# A nanobody against a Bifidobacterium SCP domain protein

The target was a bacterial SCP orthologue domain-containing protein from Bifidobacterium, and the sequence used may represent a single domain of it.

Target sequence: MAAIHKKDITAGMDAYDAWCDAAHALVGTEAATDIAPALPRPTMALAVRYSLHMLELKAPGPGVEVRVAPWGAVKILDGPASDPHNLTPPDVIELEPAVWLRVASGITSWDEEREAGHISAVGERDDLSAILPLG

Starting nanobody (VHH): EVQLVESGGGLVQAGGSLRLFCAASGFTFSSSRMAWLRQAPGKRREWVALIDTKGLTYYAKSVKDRFTISRDNAKNTVSLQMNSLKPEDTAIYFCAKVDRDTGYVDISWGQGTQVTVSS

Co-folded model of the target and the binder:
Amino acid sequence: MAAIHKKDITAGMDAYDAWCDAAHALVGTEAATDIAPALPRPTMALAVRYSLHMLELKAPGPGVEVRVAPWGAVKILDGPASDPHNLTPPDVIELEPAVWLRVASGITSWDEEREAGHISAVGERDDLSAILPLG
Amino acid sequence: EVQLVESGGGLVQAGGSLRLFCAASGFTFSSSRMAWLRQAPGKRREWVALIDTKGLTYYAKSVKDRFTISRDNAKNTVSLQMNSLKPEDTAIYFCAKVDRDTGYVDISWGQGTQVTVSS
Repeated sequence: MAAIHKKDITAGMDAYDAWCDAAHALVGTEAATDIAPALPRPTMALAVRYSLHMLELKAPGPGVEVRVAPWGAVKILDGPASDPHNLTPPDVIELEPAVWLRVASGITSWDEEREAGHISAVGERDDLSAILPLG
Repeated sequence: EVQLVESGGGLVQAGGSLRLFCAASGFTFSSSRMAWLRQAPGKRREWVALIDTKGLTYYAKSVKDRFTISRDNAKNTVSLQMNSLKPEDTAIYFCAKVDRDTGYVDISWGQGTQVTVSS
């Protein structure tokens, strides 16, 4: 299933922009890795789904699953897909929504969030810094 | 009524410099955070630089050490000095007023000024 339905792409872009604006207004008022503006749940969901869609477009492939619970997941990068039937272990990265949105927008770097303990990863492909921020 | 008028855009060769200005009126300028944003054709808008009411500055990684935001509270202006320009800096640049009075951020946008960096 796609990260975001085609009919929701414009709303997703607007929600992501709204999140980015709210987060940038907090820059300098708290530690960058703590920035988490409170937005309505539908806005958060659309912002996450749209940004995961951008990630999928930037780095397509079945190789690594990126999960941002509760709102979405995508598979990205080249390589073999995980398959429990033939015992191929998953490469999985899991992030809280604000963590994902911070690295996607460039408010924080991948390394900053990793050093803060905010990135949960299983597998060898556990560093997305080369393809972030999304722009 | 809040008014933000950008100026100083133009065509410049890669490696060159340009200074943008934003004239602000219709609000208490010294009490607002100010920012520059940009938007290239076919791309989403990007936050470039922000300056708070005490003059503290914050920059996107793509422009850090090349761009300098500053403000003049006596003239109600905010400026962006852009050095070492690259073709990827080509965009319409917007001045913004950033408020945080009520749990959400109100951003007032100017009309923009075009910056074009030739390779």

The site centred on a target helix presenting acidic Asp17 and Asp21, then Ala22, His24, Ala25 and Leu26, before turning into a loop at Val27 and Gly28. The nanobody met it with all three CDR loops and with framework residues Arg44, Arg45 and Trp47. Numbering is sequential along each chain and follows no antibody scheme.

All structures and changes in binding described here were computed from predicted interfaces, not measured. Each trial made one or two replacements in the baseline, the best design up to that point.

## Trial 1: R33M

Methionine replaced CDR1 Arg33, which hydrogen-bonded to the target backbone at Ala25 and Val27. The replacement was predicted to destabilize the complex and was dropped. No reliable pose emerged, but methionine's side chain cannot donate hydrogen bonds, a likely cause.

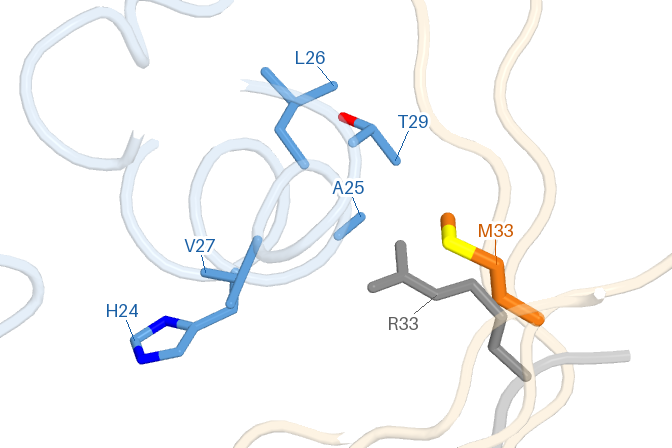
R33M beside target Ala25 and Val27, with the old side chain gray, the new one orange and target residues blue. Dashes in these pictures mark polar contacts in a single prediction; some don't hold up in repeat predictions, and the text doesn't count them.

## Trial 2: V98G

CDR3 Val98, which rested against target Ala25, became glycine. This was expected to hurt, and the baseline stood. The variant could not be placed with confidence. Removing the side chain probably uncovered Ala25 and may have loosened the loop's base.

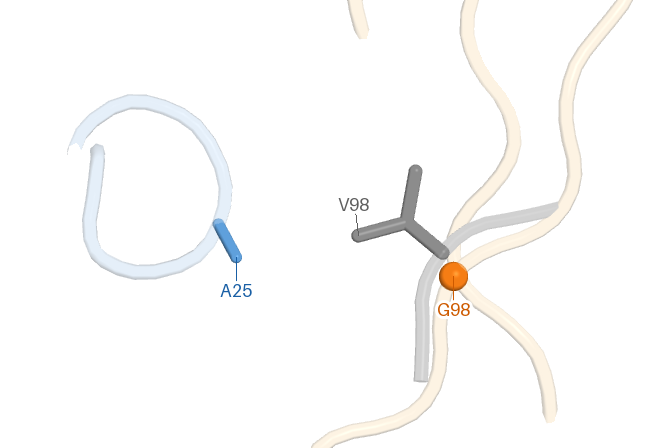
V98G overlaid on the baseline pose, near target Ala25.

## Trial 3: Y104V and V105L

In CDR3, Tyr104 had no persistent target contact, while Val105 lay against target Ala22 and Ala25. Changing them to valine and leucine, respectively, was predicted to destabilize the complex, so neither replacement was kept. The pose was uncertain. Leucine may have crowded the helix, but the two effects could not be separated.

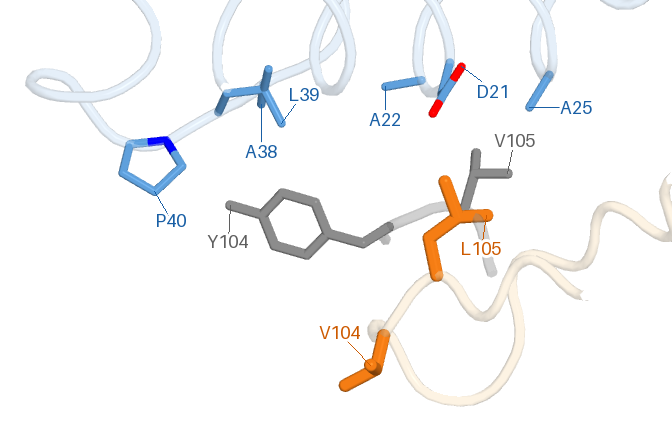
Y104V and V105L overlaid on the baseline pose, with target Ala22, Ala25 and Ala38.

## Trial 4: R33L

Leucine took the place of binder Arg33, the hydrogen-bond donor to target Ala25 and Val27. The change was expected to hurt, and arginine stayed. Although the model settled on no dependable arrangement, a short hydrocarbon would presumably leave those backbone carbonyls without a partner.

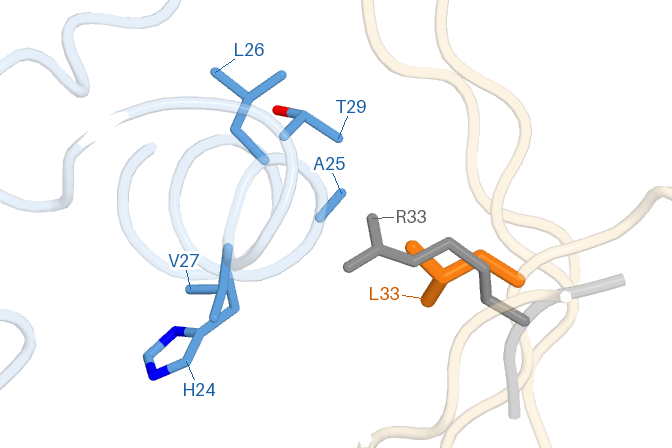
R33L beside target Ala25, Leu26 and Val27.

## Trial 5: Y58N and Y104L

CDR2 Tyr58, which covered target Val27 and Gly28, became asparagine, while binder Tyr104, lacking a steady partner, became leucine. Predicted stability was about the same, and the baseline was retained. Asn58 touched only Val27, and binder Arg100 gained contact with target Leu26. A loss in one place may have been offset in another.

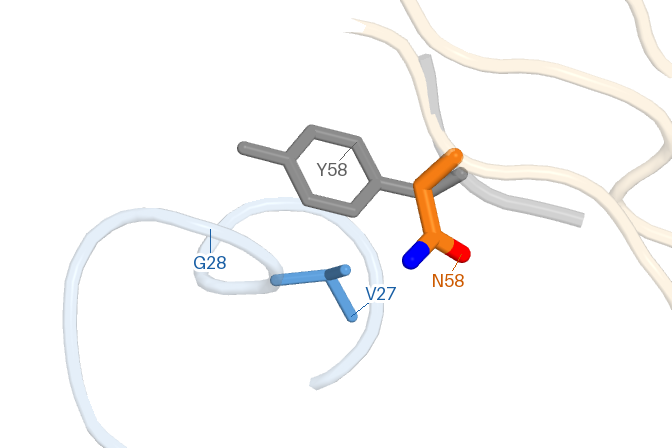
Y58N beside target Val27 and Gly28.

## Trial 6: Y58N and V105T

Asparagine again replaced binder Tyr58 over target Val27 and Gly28, while threonine replaced binder Val105 against target Ala22 and Ala25. The pair was predicted to destabilize the complex and was set aside. No trustworthy pose resulted. Comparison with trial 5 cast suspicion on a hydroxyl placed among methyl groups, although V105T was never tested alone.

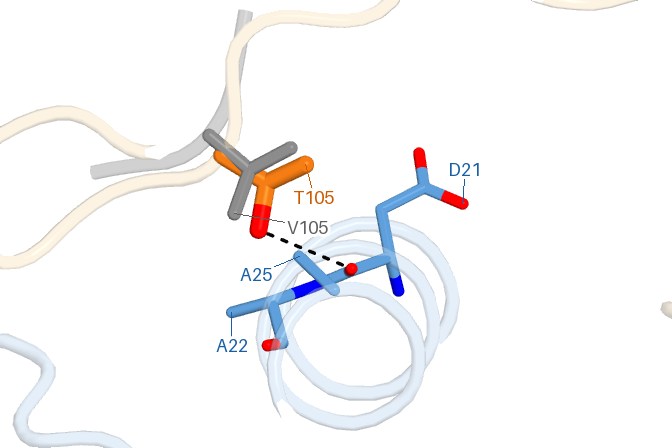
V105T beside target Asp21, Ala22 and Ala25.

## Trial 7: Y58R

Binder Tyr58, lying on target Val27 and Gly28, was exchanged for arginine. Expected to hurt, the replacement went no further. Its binding geometry was unresolved, but a flexible, charged chain plausibly suited this uncharged patch poorly.

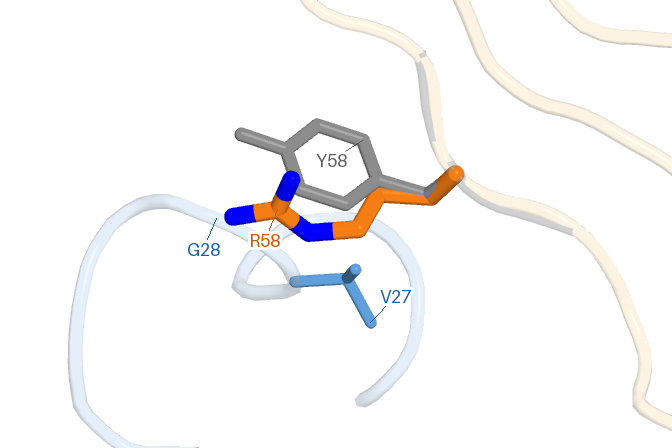
Y58R overlaid on the baseline pose, near target Val27 and Gly28.

## Trial 8: R33Y

Tyrosine was substituted for binder Arg33, which bonded to the backbone of target Ala25 and Val27. The prediction was a destabilized complex, leaving the baseline unchanged. There was no firm pose to inspect. Tyrosine can donate a hydrogen bond, so the results at this position together suggested a need for arginine's reach and its charged, multi-donor tip.

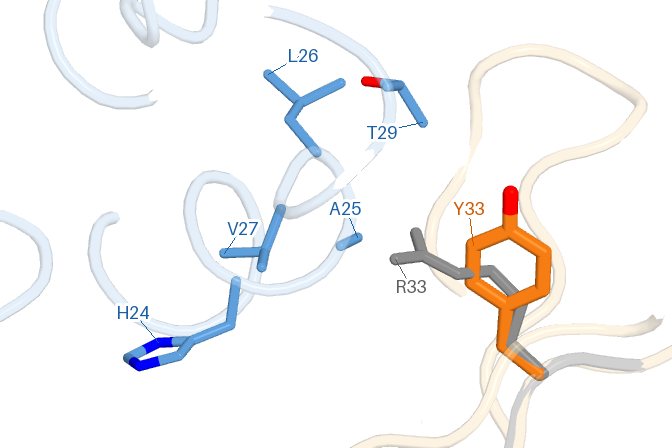
R33Y overlaid on the baseline pose, near target Ala25 and Val27.

## Trial 9: Y58F

Phenylalanine removed only the hydroxyl of binder Tyr58, the residue covering target Val27 and Gly28. This was expected to hurt, and tyrosine remained. The variant's placement was doubtful. An aromatic ring alone seemed insufficient, though the contacts did not explain why the hydroxyl mattered.

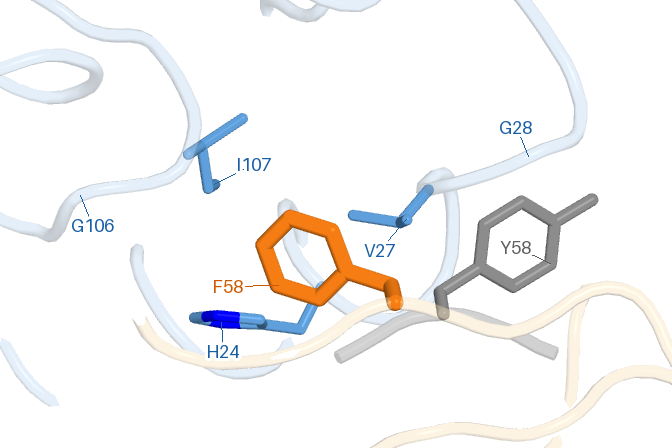
Y58F with target His24, Val27 and Gly28.

## Trial 10: Y58E

Glutamate replaced binder Tyr58 opposite target Val27 and Gly28. It was predicted to destabilize the complex and was not adopted. No convincing pose was found. The cost of stripping water from a carboxylate beside valine offered one explanation.

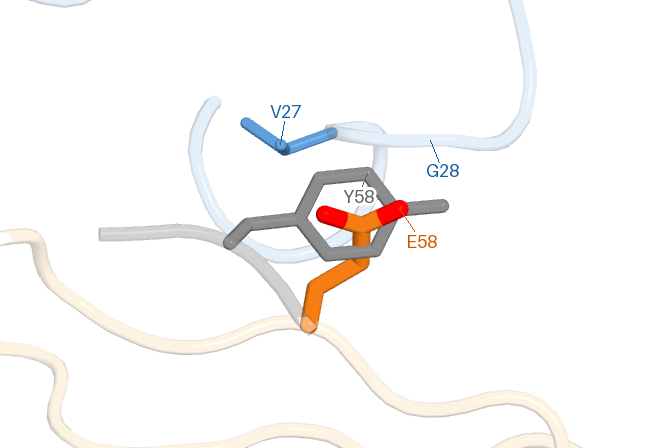
Y58E beside target Val27 and Gly28.

## Trial 11: L50H

CDR2 Leu50, which only grazed target His24, became histidine. The replacement was predicted to stabilize the complex and entered the baseline.

His50 hydrogen-bonded to the backbone of His24 and leaned against target Val27. Binder Trp47, Arg100 and Tyr104 gained contacts with target Ala25, Leu26 and Ala38, respectively, while binder Arg44, Arg45 and Val105 lost some packing. The imidazole probably helped by combining a flat packing surface with a polar partner for the backbone at the helix end.

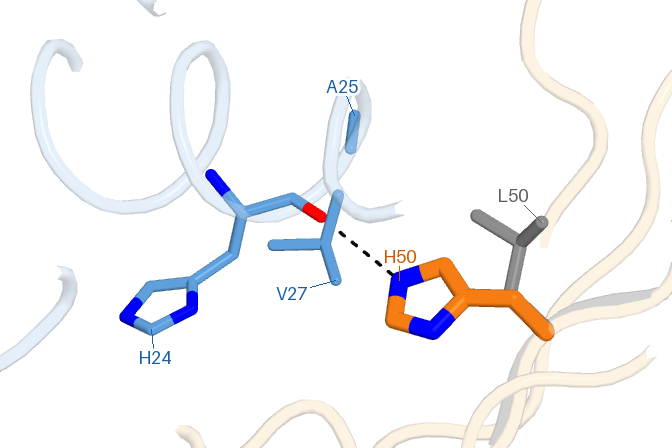
L50H near target His24, Ala25 and Val27, with the old binder overlaid on the new pose.

## Trial 12: R33L and V105F

Binder Arg33, bonded to target Ala25 and Val27 and now touching Thr29, became leucine. Binder Val105, against target Ala22 and Leu26, became phenylalanine. Together they were expected to hurt severely, and both were discarded. The complex could not be modelled reliably. R33L had already been unfavorable alone, and the bulky ring may have added crowding.

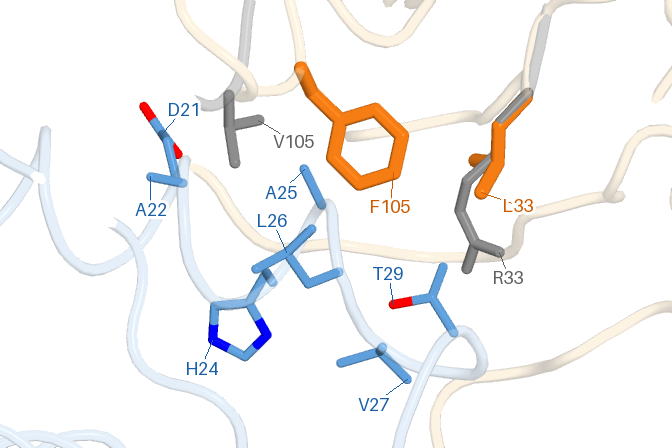
R33L and V105F overlaid on the baseline pose, with target Ala22, Ala25, Leu26 and Val27.

## Trial 13: R100T and G103K

In CDR3, threonine replaced Arg100, which touched target Leu26, and lysine replaced Gly103, which scarcely reached target Ala38. The pair was predicted to stabilize the complex, and both joined L50H in the baseline.

Thr100 nestled against target Ala25 and Leu26. Lys103 formed a salt bridge with target Glu30, hydrogen-bonded to the Asp34 backbone, lay along Pro37 and made a main-chain hydrogen bond with Ala38. Binder His50 also gained a bond to the backbone of target Val27. The wider footprint probably contributed, though this trial could not divide the credit.

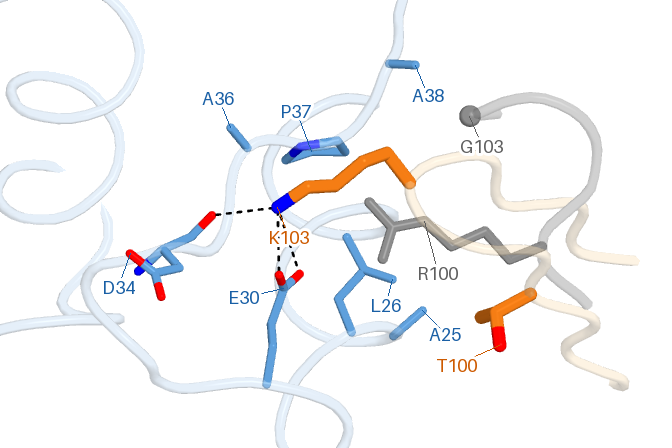
R100T and G103K with target Leu26, Glu30, Asp34, Pro37 and Ala38.

## Trial 14: K103N

Asparagine replaced binder Lys103, which engaged target Glu30, Asp34, Pro37 and Ala38. This was expected to hurt, so lysine was kept. Asn103 merely brushed Ala38, and binder His50 and Arg44 lost hydrogen bonds to target Val27 and Gly135, respectively, despite some gains elsewhere. With Thr100 unchanged, the result suggested that lysine's length and charge mattered in their own right.

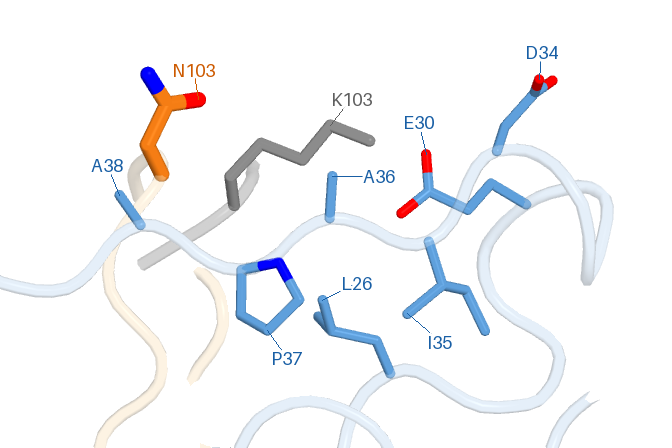
K103N with target Glu30, Asp34, Pro37 and Ala38.

## Trial 15: T102G

CDR3 Thr102, in marginal contact with target Leu26, became glycine. The change was expected to help and was carried forward. Gly102 remained just as peripheral, and binder Thr100 lost its contact with target Ala25, so the contacts did not explain the gain. Glycine may have eased the turn preceding Lys103.

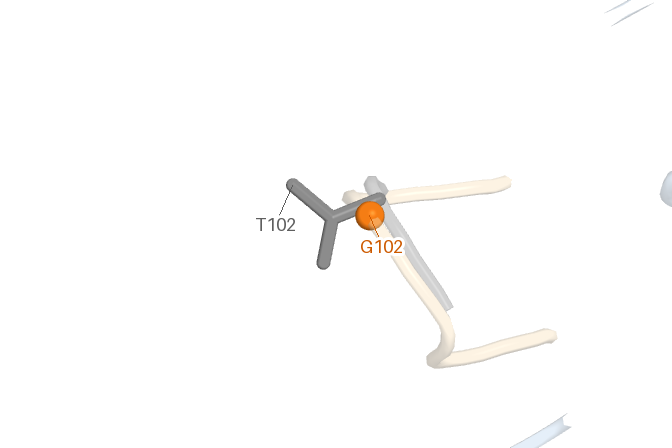
T102G, with no target residue near enough to be drawn.

## Trial 16: Y58R

In the updated baseline, arginine replaced binder Tyr58, which still covered target Val27 and Gly28. It was predicted to destabilize the complex greatly and was rejected. Arg58 touched Val27 but not Gly28. Binder Arg33 and His50 both lost their hydrogen bonds to Val27, and His50 also lost its packing there, suggesting that tyrosine had supported this whole cluster.

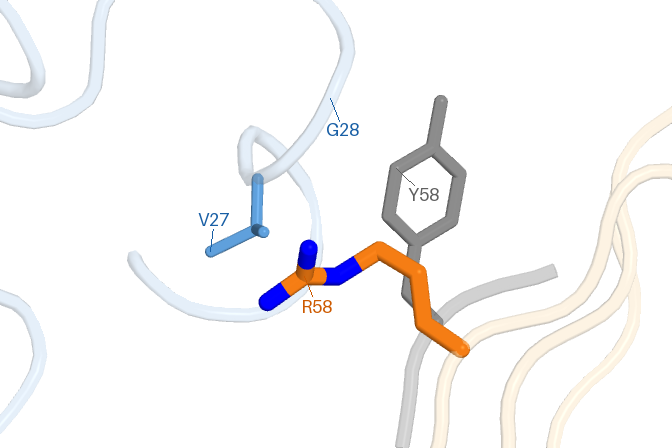
Y58R beside target Val27 and Gly28.

## The resulting design

The best variant carried L50H, R100T, T102G and G103K. It was predicted to form a far more stable complex than the starting nanobody, with a confidently modelled interface.

Final sequence: EVQLVESGGGLVQAGGSLRLFCAASGFTFSSSRMAWLRQAPGKRREWVAHIDTKGLTYYAKSVKDRFTISRDNAKNTVSLQMNSLKPEDTAIYFCAKVDTDGKYVDISWGQGTQVTVSS

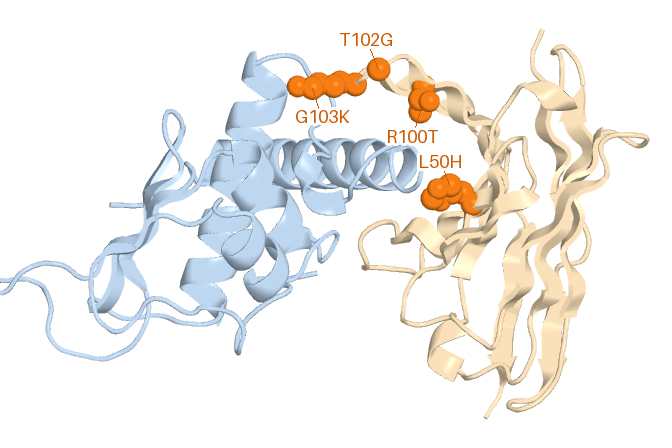
The whole final complex, with the target pale blue, the binder pale orange and side chains differing from the start as orange spheres.

## What the target wanted from a binder

The predictions favored hydrogen-bond donors facing the target backbone around Ala25 and Val27, supplied by binder Arg33 and His50, with Tyr58 covering the adjacent loop. Along the helix, they favored compact valines at binder positions 98 and 105. Binder Arg44 and Arg45 paired with target Asp17 and Asp21, and binder Trp47, Ile107 and Trp109 surrounded Asp21, although none of these was varied.

In CDR3, the predictions preferred glycine at 102 and lysine at 103, alongside a threonine at 100 that was never tested alone. Lys103 retained its contacts with target Pro37 and Ala38 in the final model, while its salt bridge to Glu30 appeared less consistently.

The modelling argued against methionine, leucine or tyrosine at binder position 33, glycine at 98, asparagine at 103, and phenylalanine or either charge at 58, where asparagine was tolerated only alongside Y104L. Larger or more polar residues at 105 also looked unfavorable, though that evidence came entirely from paired replacements.